The target, the crossover junction endodeoxyribonuclease RuvC from the Patescibacteria group, has this sequence: MYQTTRVLAIDPGFGRCGVAILNRENNTDTLVYSSCVVTRSSDSFPARLKTVTDAVTELADRFSPSLIALERLYLSTNQKTAMQVAEVRGALISLAVNRGIPMVEYTPLQVKIAITGYGKSGKREVARMISLLVSLPPKKGRLDDEYDAIAIALTALASYRLK

The starting design, a 76-residue minibinder, has this one: MKEYPIKITLTVKKKKDQEGEPVFVSQVIFEPADPDDEDIPYRKRYALSDDLKEVIKKGLKNIKDLIDEFEEELKQ

Modelled complex:
């Protein structure tokens, strides 16, 4: 009846891409891994894309997630940034499909409501809630993108009964 | 008495934040009473406050919002 579920969540950015892996066991969510993949603006776009997809491939191989969760792209964002993020998202979607891993998507609003009950909550409130919901190992300079990925994973676990 | 097909659970816990300060966290779970019932969604929502009364109020608001969302889905 109860099952263990492992979610790989990705906050798809171009320069910085947050990643997090959480387990759900017996209604307890635990952080397994979190990081931020950072690419250099001096590298070509194909090289930066490869850096992101290689990192995600390694995580998928290493941790064998049963679900991938992505943040949904908003149309109201900066057009240049939105196009780059859409290309990263497309590559990640293809990666999931090729591995037979189901995907879910959430808007930033859905994530904030799931985590804090309030769609206009700020980054500090989201980070504070994450620290109360999961045990975070001490880490100097944890990037906002990493917290965002953890929030996406928590939202997936809160919004979907996982196998 | 016949059970309804929906179960709603509000849990409030007192925790300490990163600075060691007390804080209250509420969790609402809206779920099918029968785990095999695919017509009832599973949803979880959190809230926090430094005040117990306020976090309970936020939890109750989350319940109301989830019920409203479910009623809207039924109209389809």
């Amino acid at each position: 009846m109860y099952q263990t579920t492992r979610v790989l969540a990705i906050d798809p950015g171009f320069g910085r891409c947050g990643v997090a892996i959480l387990n759900r066991e017996n209604n307890t969510d635990t952080l397994v891994y979190s990081s931020c993949v950072v690419t250099r603006s001096s590298d070509s776009f194909p090289a930066r894309l490869k850096t992101v997809t290689d990192a995600v491939t390694e995580l998928a191989d290493r941790f064998s997630p049963s679900l991938i969760a992505l943040e949904r792209l908003y149309l109201s964002t900066n057009q240049k940034t939105a196009m780059q993020v859409a290309e990263v998202r497309g590559a990640l979607i293809s990666l999931a499909v090729n591995r037979g891993i189901p995907m879910v998507e959430y808007t930033p609003l859905q994530v904030k409501i799931a985590i804090t009950g309030y769609g206009k909550s700020g980054k500090r409130e989201v980070a504070r809630m994450i620290s109360l919901l999961v045990s975070l190992p001490p880490k100097k300079g944890r990037l906002d993108d990493e917290y965002d990925a953890i929030a996406i994973a928590l939202t997936a676990l809160a919004s979907y009964r996982l196998k | 008495m016949k059970e309804y097909p929906i179960k709603i659970t509000l849990t409030v816990k007192k925790k300490k934040d990163q600075e060691g300060e007390p804080v209250f966290v509420s969790q609402v779970i809206f779920e099918p009473a029968d785990p095999d019932d695919e017509d009832i969604p599973y949803r979880k929502r959190y809230a926090l406050s430094d005040d117990l009364k306020e976090v309970i109020k936020k939890g109750l608001k989350n319940i109301k919002d989830l019920i409203d969302e479910f009623e809207e889905e039924l109209k389809q």

The site is a largely helical surface of RuvC, with nonpolar Ile115, Met129, Leu132, Leu133 and Ala158 and positively charged Arg24 and Arg128. The binder's third strand, carrying Lys44, Arg45, Tyr46 and Leu48, lies along it and makes backbone hydrogen bonds to the target's Ala114, Gly117 and Ala158. Binder residues Lys15, Val23 and Val25 gather around the target's Leu132, while Asp17 and Asp50 pair with its Arg128. All structures and binding outcomes described here are computed, not measured.

The first mutant, L48M, is predicted to be a much stronger binder than the starting design. Leu48, on the third strand, touches only the target's Met129, whereas methionine also reaches Glu125 and Arg128. Its longer, unbranched side chain probably fits better against both Met129 and the hydrocarbon stems of the charged residues. The binder's Tyr42 also gains a hydrogen bond to the target's Arg24. This becomes the best design so far.

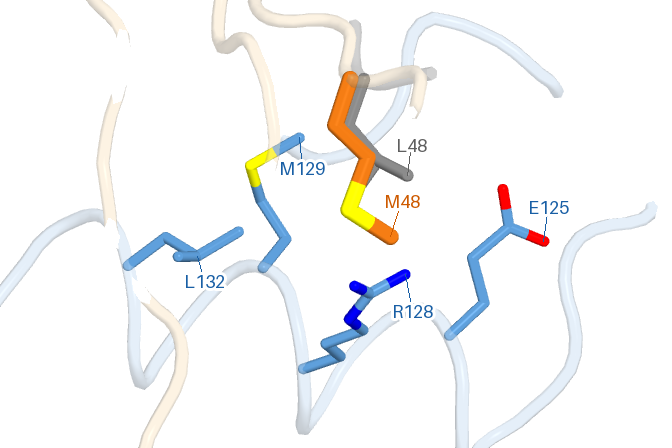
L48M beside the target's Glu125, Arg128, Met129 and Leu132, with the old side chain in gray, the new one in orange and target residues in blue. These views use one predicted model apiece and draw its polar contacts as dashes; only those that persist from model to model count as bonds in the text.

With E38I + Y46A, computed binding goes down. The binder's loop residue Glu38 gives up a salt bridge to the target's Lys163. Alanine at 46 still touches the target's Met129 and Leu133, but loses Ile115 and the backbone hydrogen bond to Ala114. Either the missing charge or the missing ring could be responsible, and neither mutation is kept.

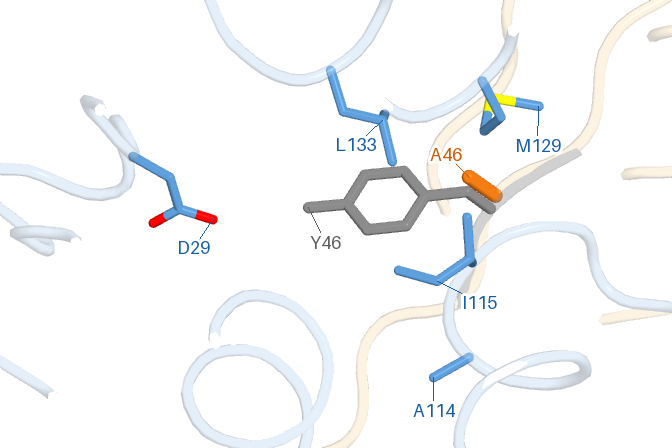
Y46A with the target's Ala114, Ile115, Met129 and Leu133.

K15P + R45V + Y46R is predicted to be harmful. Proline, in the first strand, cannot supply Lys15's hydrogen bond to the backbone of the target's Leu132, and valine only grazes the Ile113 and Gly117 against which Arg45 rests. Arginine at 46 finds a salt bridge with the target's Asp29, but loses Ile115 and brings positive charge near Arg24. The binder's Lys44 and Asp50 also lose their salt bridges, so the cost has no single clear source.

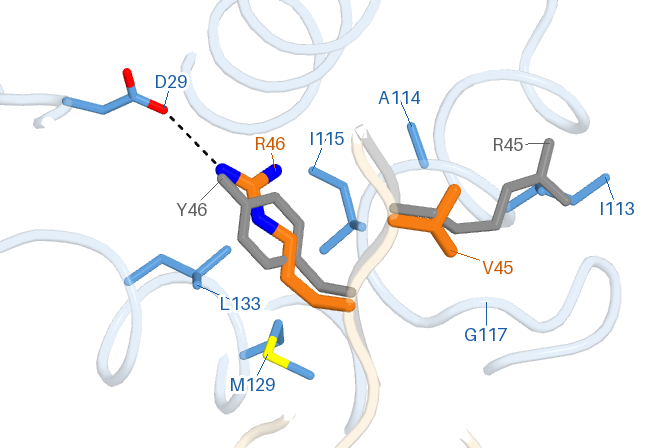
Y46R and R45V with the target's Asp29, Ile113, Ile115, Gly117, Met129 and Leu133.

Predicted affinity is lower for E38K + M48E. Reversing the charge at 38 removes the salt bridge to the target's Lys163. Glutamate at 48 pairs with the target's Arg128, but the binder's Asp50 stops doing so, and contact with the target's Glu125 disappears. One salt bridge seems merely to replace another, while a charge now sits against nonpolar Met129 and Leu132.

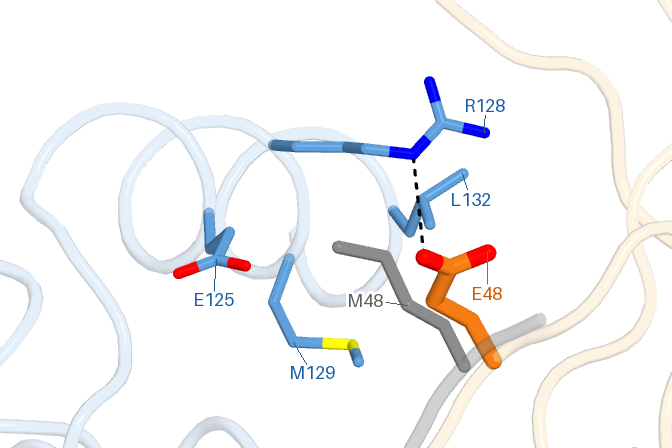
M48E with the target's Glu125, Arg128, Met129 and Leu132.

Y42F + K44F is expected to be a weaker binder. Without its hydroxyl, loop residue 42 loses the hydrogen bond to the target's Arg24 and shifts toward Ser159 and Arg161. Phe44 touches the target's Ala114, Thr155, Ala158 and Ser159, but lacks the salt bridge to Asp29 and the backbone hydrogen bond to Ala158 that Lys44 makes in the best design so far. The added packing apparently does not repay the polar losses.

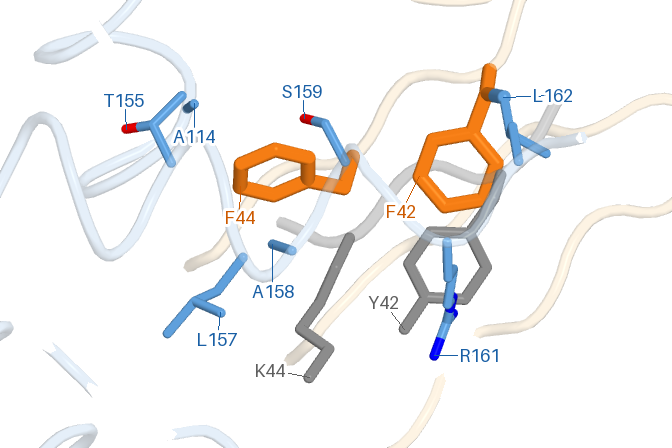
K44F and Y42F with the target's Ala114, Thr155, Ala158, Ser159 and Arg161.

The single mutation A47L lowers computed binding. Ala47, in the third strand, only brushes the target's Thr116 and Met129, and leucine makes no firmer contact. The neighboring Arg45 loses its hold on the target's Gly117, so the extra bulk may disturb how the strand lies, though the contacts offer little explanation.

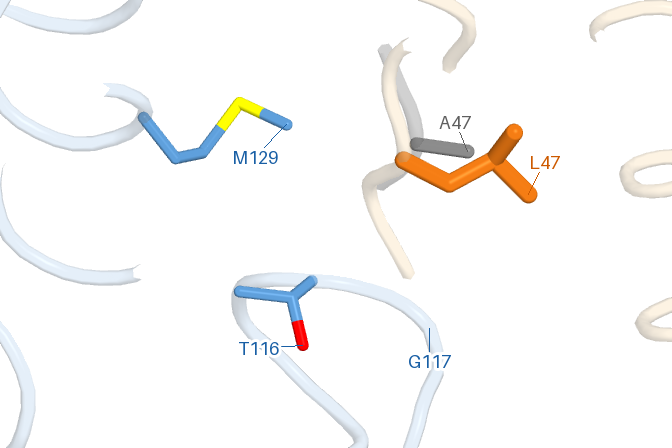
A47L with the target's Thr116, Gly117 and Met129.

For D17E + R45N + Y46P, predicted affinity is far lower. The complex can no longer be modelled reliably, so the new contacts are unknown. The mutations alter the binder's Asp17, a partner of the target's Arg128, together with two third-strand residues that cover the surface around the target's Gly117. Their effects cannot be separated here.

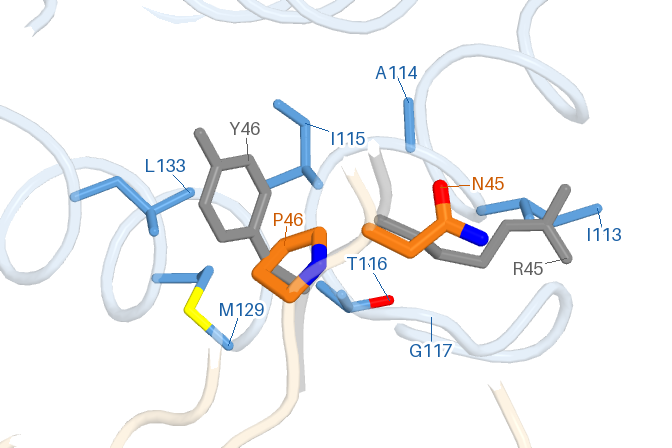
Y46P and R45N with target residues Ile113 to Gly117, Met129 and Leu133.

Computed binding falls with M48K + N62A. Lysine at 48 touches the target's Met129 and Leu132 but leaves Glu125 and Arg128, and the binder's Asp17 and Asp50 both lose their salt bridges to Arg128. A positive charge beside that arginine is a plausible cause. Asn62, in the binder's helix, has only a glancing contact with the target's Gly117 to lose, although its replacement may also contribute.

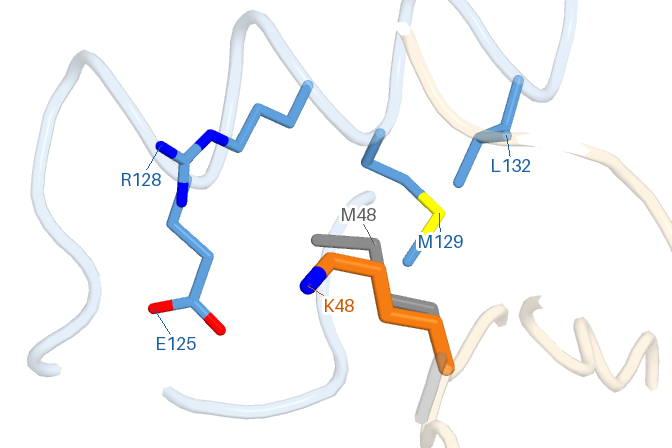
M48K with the target's Glu125, Arg128, Met129 and Leu132.

Q27I is predicted to be harmless, with binding about unchanged. Neither glutamine nor isoleucine at this second-strand position makes a lasting contact with the target, so the more hydrophobic side chain has nothing evident to gain. The best design so far keeps Gln27.

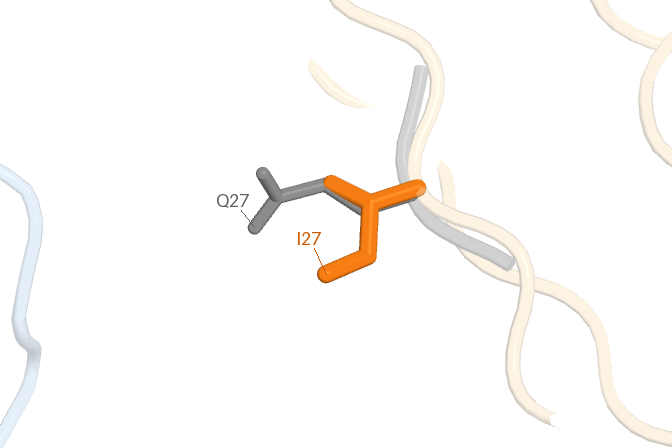
Q27I, with no target residue near enough to be drawn.

E38L + M48H gives a lower predicted affinity. Leu38 makes a backbone hydrogen bond to the target's Arg161 but cannot pair with Lys163. His48 hydrogen-bonds to the target's Glu125 and still touches Met129, yet loses Arg128. A rigid, polar ring may fit less well than methionine, but the change at 38 clouds the comparison.

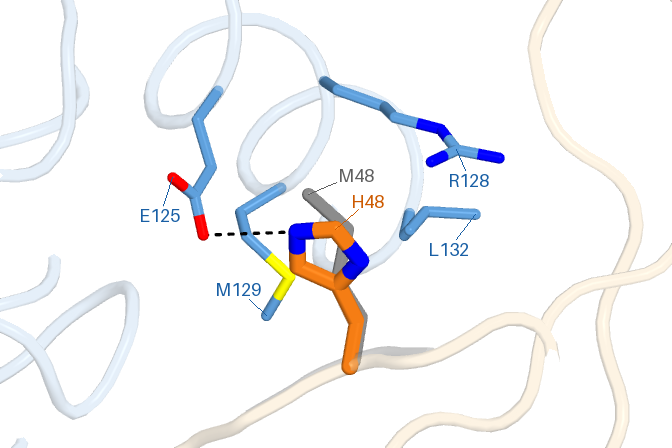
M48H with the target's Glu125, Arg128, Met129 and Leu132.

P32A + D36E + Y46P leaves computed binding about level. Binder positions 32 and 36 have little or no target contact before or after. Proline at 46 loses the backbone hydrogen bonds to the target's Ala114 and Gly117 but keeps touching Ile115, Met129 and Leu133. This suggests that nonpolar coverage matters more here than those bonds, and that Y46P alone does not explain the collapse of D17E + R45N + Y46P. None of the three is carried forward.

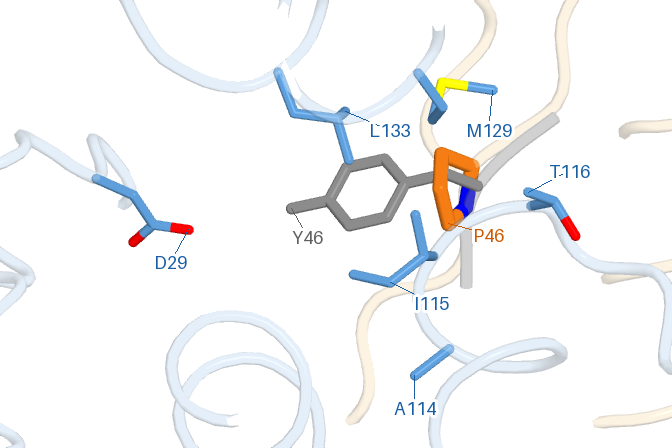
Y46P with the target's Ala114, Ile115, Met129 and Leu133.

V23I + K44Y is predicted to be harmful. In the second strand, isoleucine keeps Val23's contact with the target's Leu132 but loses Arg128. Tyr44 rests against the target's Arg24 and preserves the backbone bond to Ala158, but has no salt bridge to Asp29. The binder's Tyr42 loses both Arg24 and Ala158, and Asp50 loses Arg128. As with phenylalanine, a ring at 44 may unsettle its neighbors.

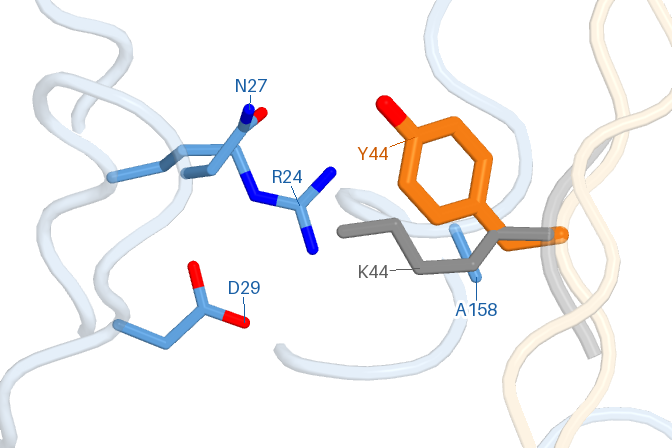
K44Y with the target's Arg24, Asn27, Asp29 and Ala158.

With K15N + K44E, computed binding goes up. Lys44 pairs with the target's Asp29 but sits near the like-charged Arg24; glutamate instead forms a salt bridge with Arg24 and keeps the backbone bond to Ala158. Asn15 touches the target's Leu132 without lysine's hydrogen bond, while the binder's Tyr42 loses its bond to Arg24 and Tyr46 its contact with Ile115. Turning repulsion into attraction is the likeliest source of the gain, though it is not tested alone. Both mutations enter the best design so far.

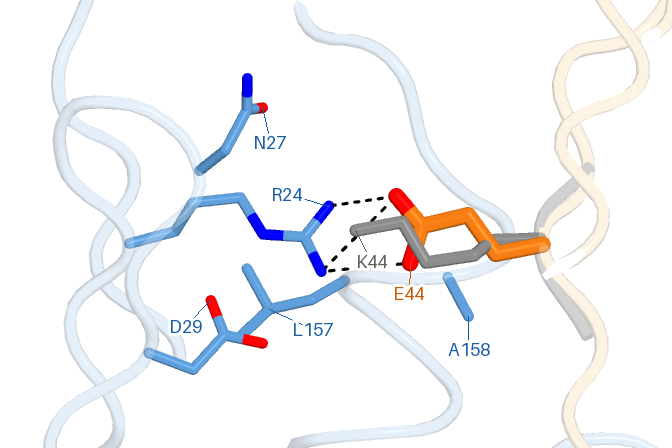
K44E with the target's Arg24, Asp29, Leu157 and Ala158.

Predicted affinity is higher for Q18F + V23H + Q27I. Gln18, in a loop, touches only the target's Ser131. Phenylalanine spreads across Arg124, Ala127, Arg128 and Ser131, a surface whose arginine stems suit a flat ring, and adds a backbone hydrogen bond to Ser131. The binder's Glu19 now pairs with both arginines. His23 stays on the target's Leu132, and Ile27 this time reaches Leu133, while Tyr46 loses its backbone bonds. The loop shows the most new contact, but the credit cannot be divided. All three mutations are carried forward.

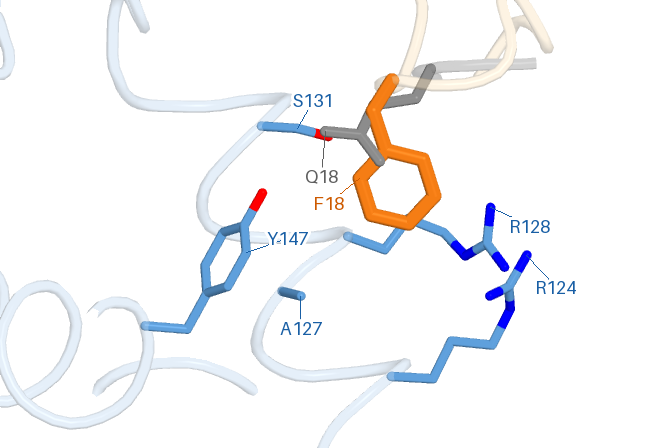
Q18F with the target's Arg124, Ala127, Arg128 and Ser131.

N62P is expected to be a far weaker binder, and no dependable complex emerges. Asn62 hardly meets the target's Gly117, so lost contact is an unlikely cause. Proline lacks the backbone NH that a helix needs, and probably distorts the binder's own fold.

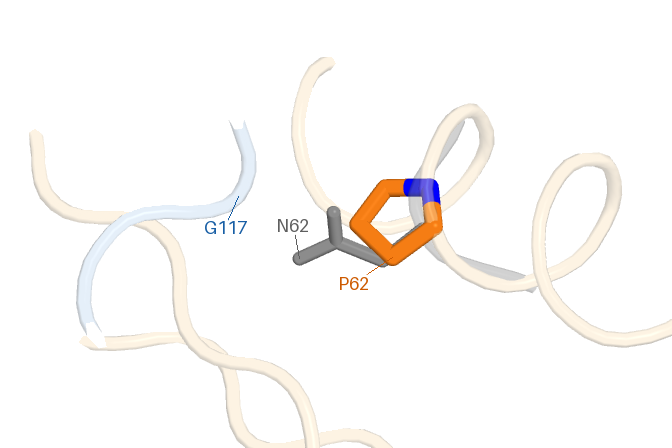
N62P laid onto the earlier design's pose, with the target's Gly117.

Computed binding drops sharply with D17G + E19A. Asp17 pairs with the target's Arg128, and Glu19 with Arg124 and Arg128; neither replacement keeps a steady contact. Between them, Phe18 loses the target's Ala127 and its backbone bond to Ser131. The two acids appear to anchor this loop, and glycine may loosen it further.

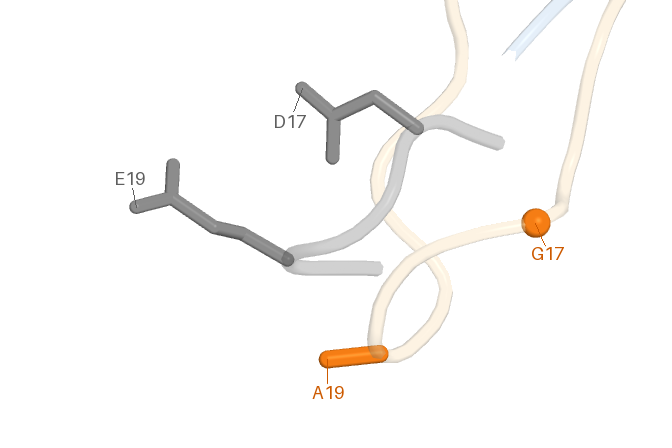
D17G and E19A, with the old binder laid onto the new pose and no target residue near enough to be drawn.

D17F + R45Q is predicted to be very harmful, and its placement on the target is too uncertain to read contacts from. Phenylalanine cannot make Asp17's salt bridge to the target's Arg128, and glutamine shortens the side chain that lies on Ile113 and Gly117. Either loss may matter, and neither mutation is kept.

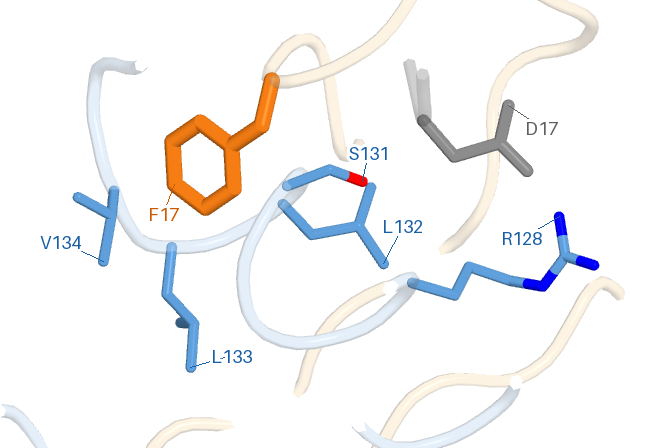
D17F laid onto the earlier design's pose, with the target's Arg128, Ser131, Leu132 and Leu133.

The best design overall carries K15N + Q18F + V23H + Q27I + K44E + L48M. It has a confidently modelled interface and is predicted to bind far more strongly than the starting design. Its sequence is: MKEYPIKITLTVKKNKDFEGEPHFVSIVIFEPADPDDEDIPYRERYAMSDDLKEVIKKGLKNIKDLIDEFEEELKQ

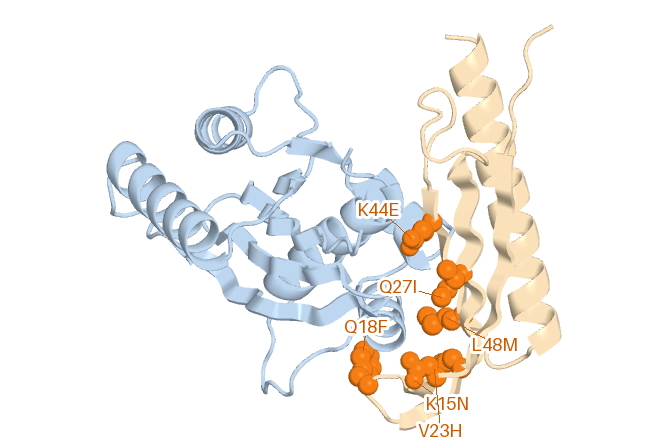
The whole final complex, with the target in pale blue, the binder in pale orange and side chains that differ from the start as orange spheres.

The predictions favor a binder that covers the target's nonpolar patch and meets the surrounding arginines with acids. Met48 has the clearest support, as a flexible, uncharged side chain over the target's Glu125, Arg128, Met129 and Leu132. Position 46 seems to need nonpolar bulk against the target's Ile115, Met129 and Leu133, supplied by tyrosine, with proline tolerated in one mutant. His23, Val25 and Ile27 complete the cover of the target's Leu132 and Leu133, and in the final model Asn15 hydrogen-bonds to the Leu132 backbone.

At the edges, the favored arrangement has Asp17 and Glu19 flanking an aromatic Phe18 against the target's Arg124 and Arg128, and Glu44 facing its Arg24. Arg45 on the target's Ile113 and Gly117, Tyr42 near its Ala158, and Glu38 are best retained, since every mutant that replaces one of them has lower predicted affinity, though always with other mutations present. The predictions disfavor removing the acids at 17 and 19, rings at 44, added bulk at 47, charged residues or histidine at 48, and proline in the binder's helix at 62.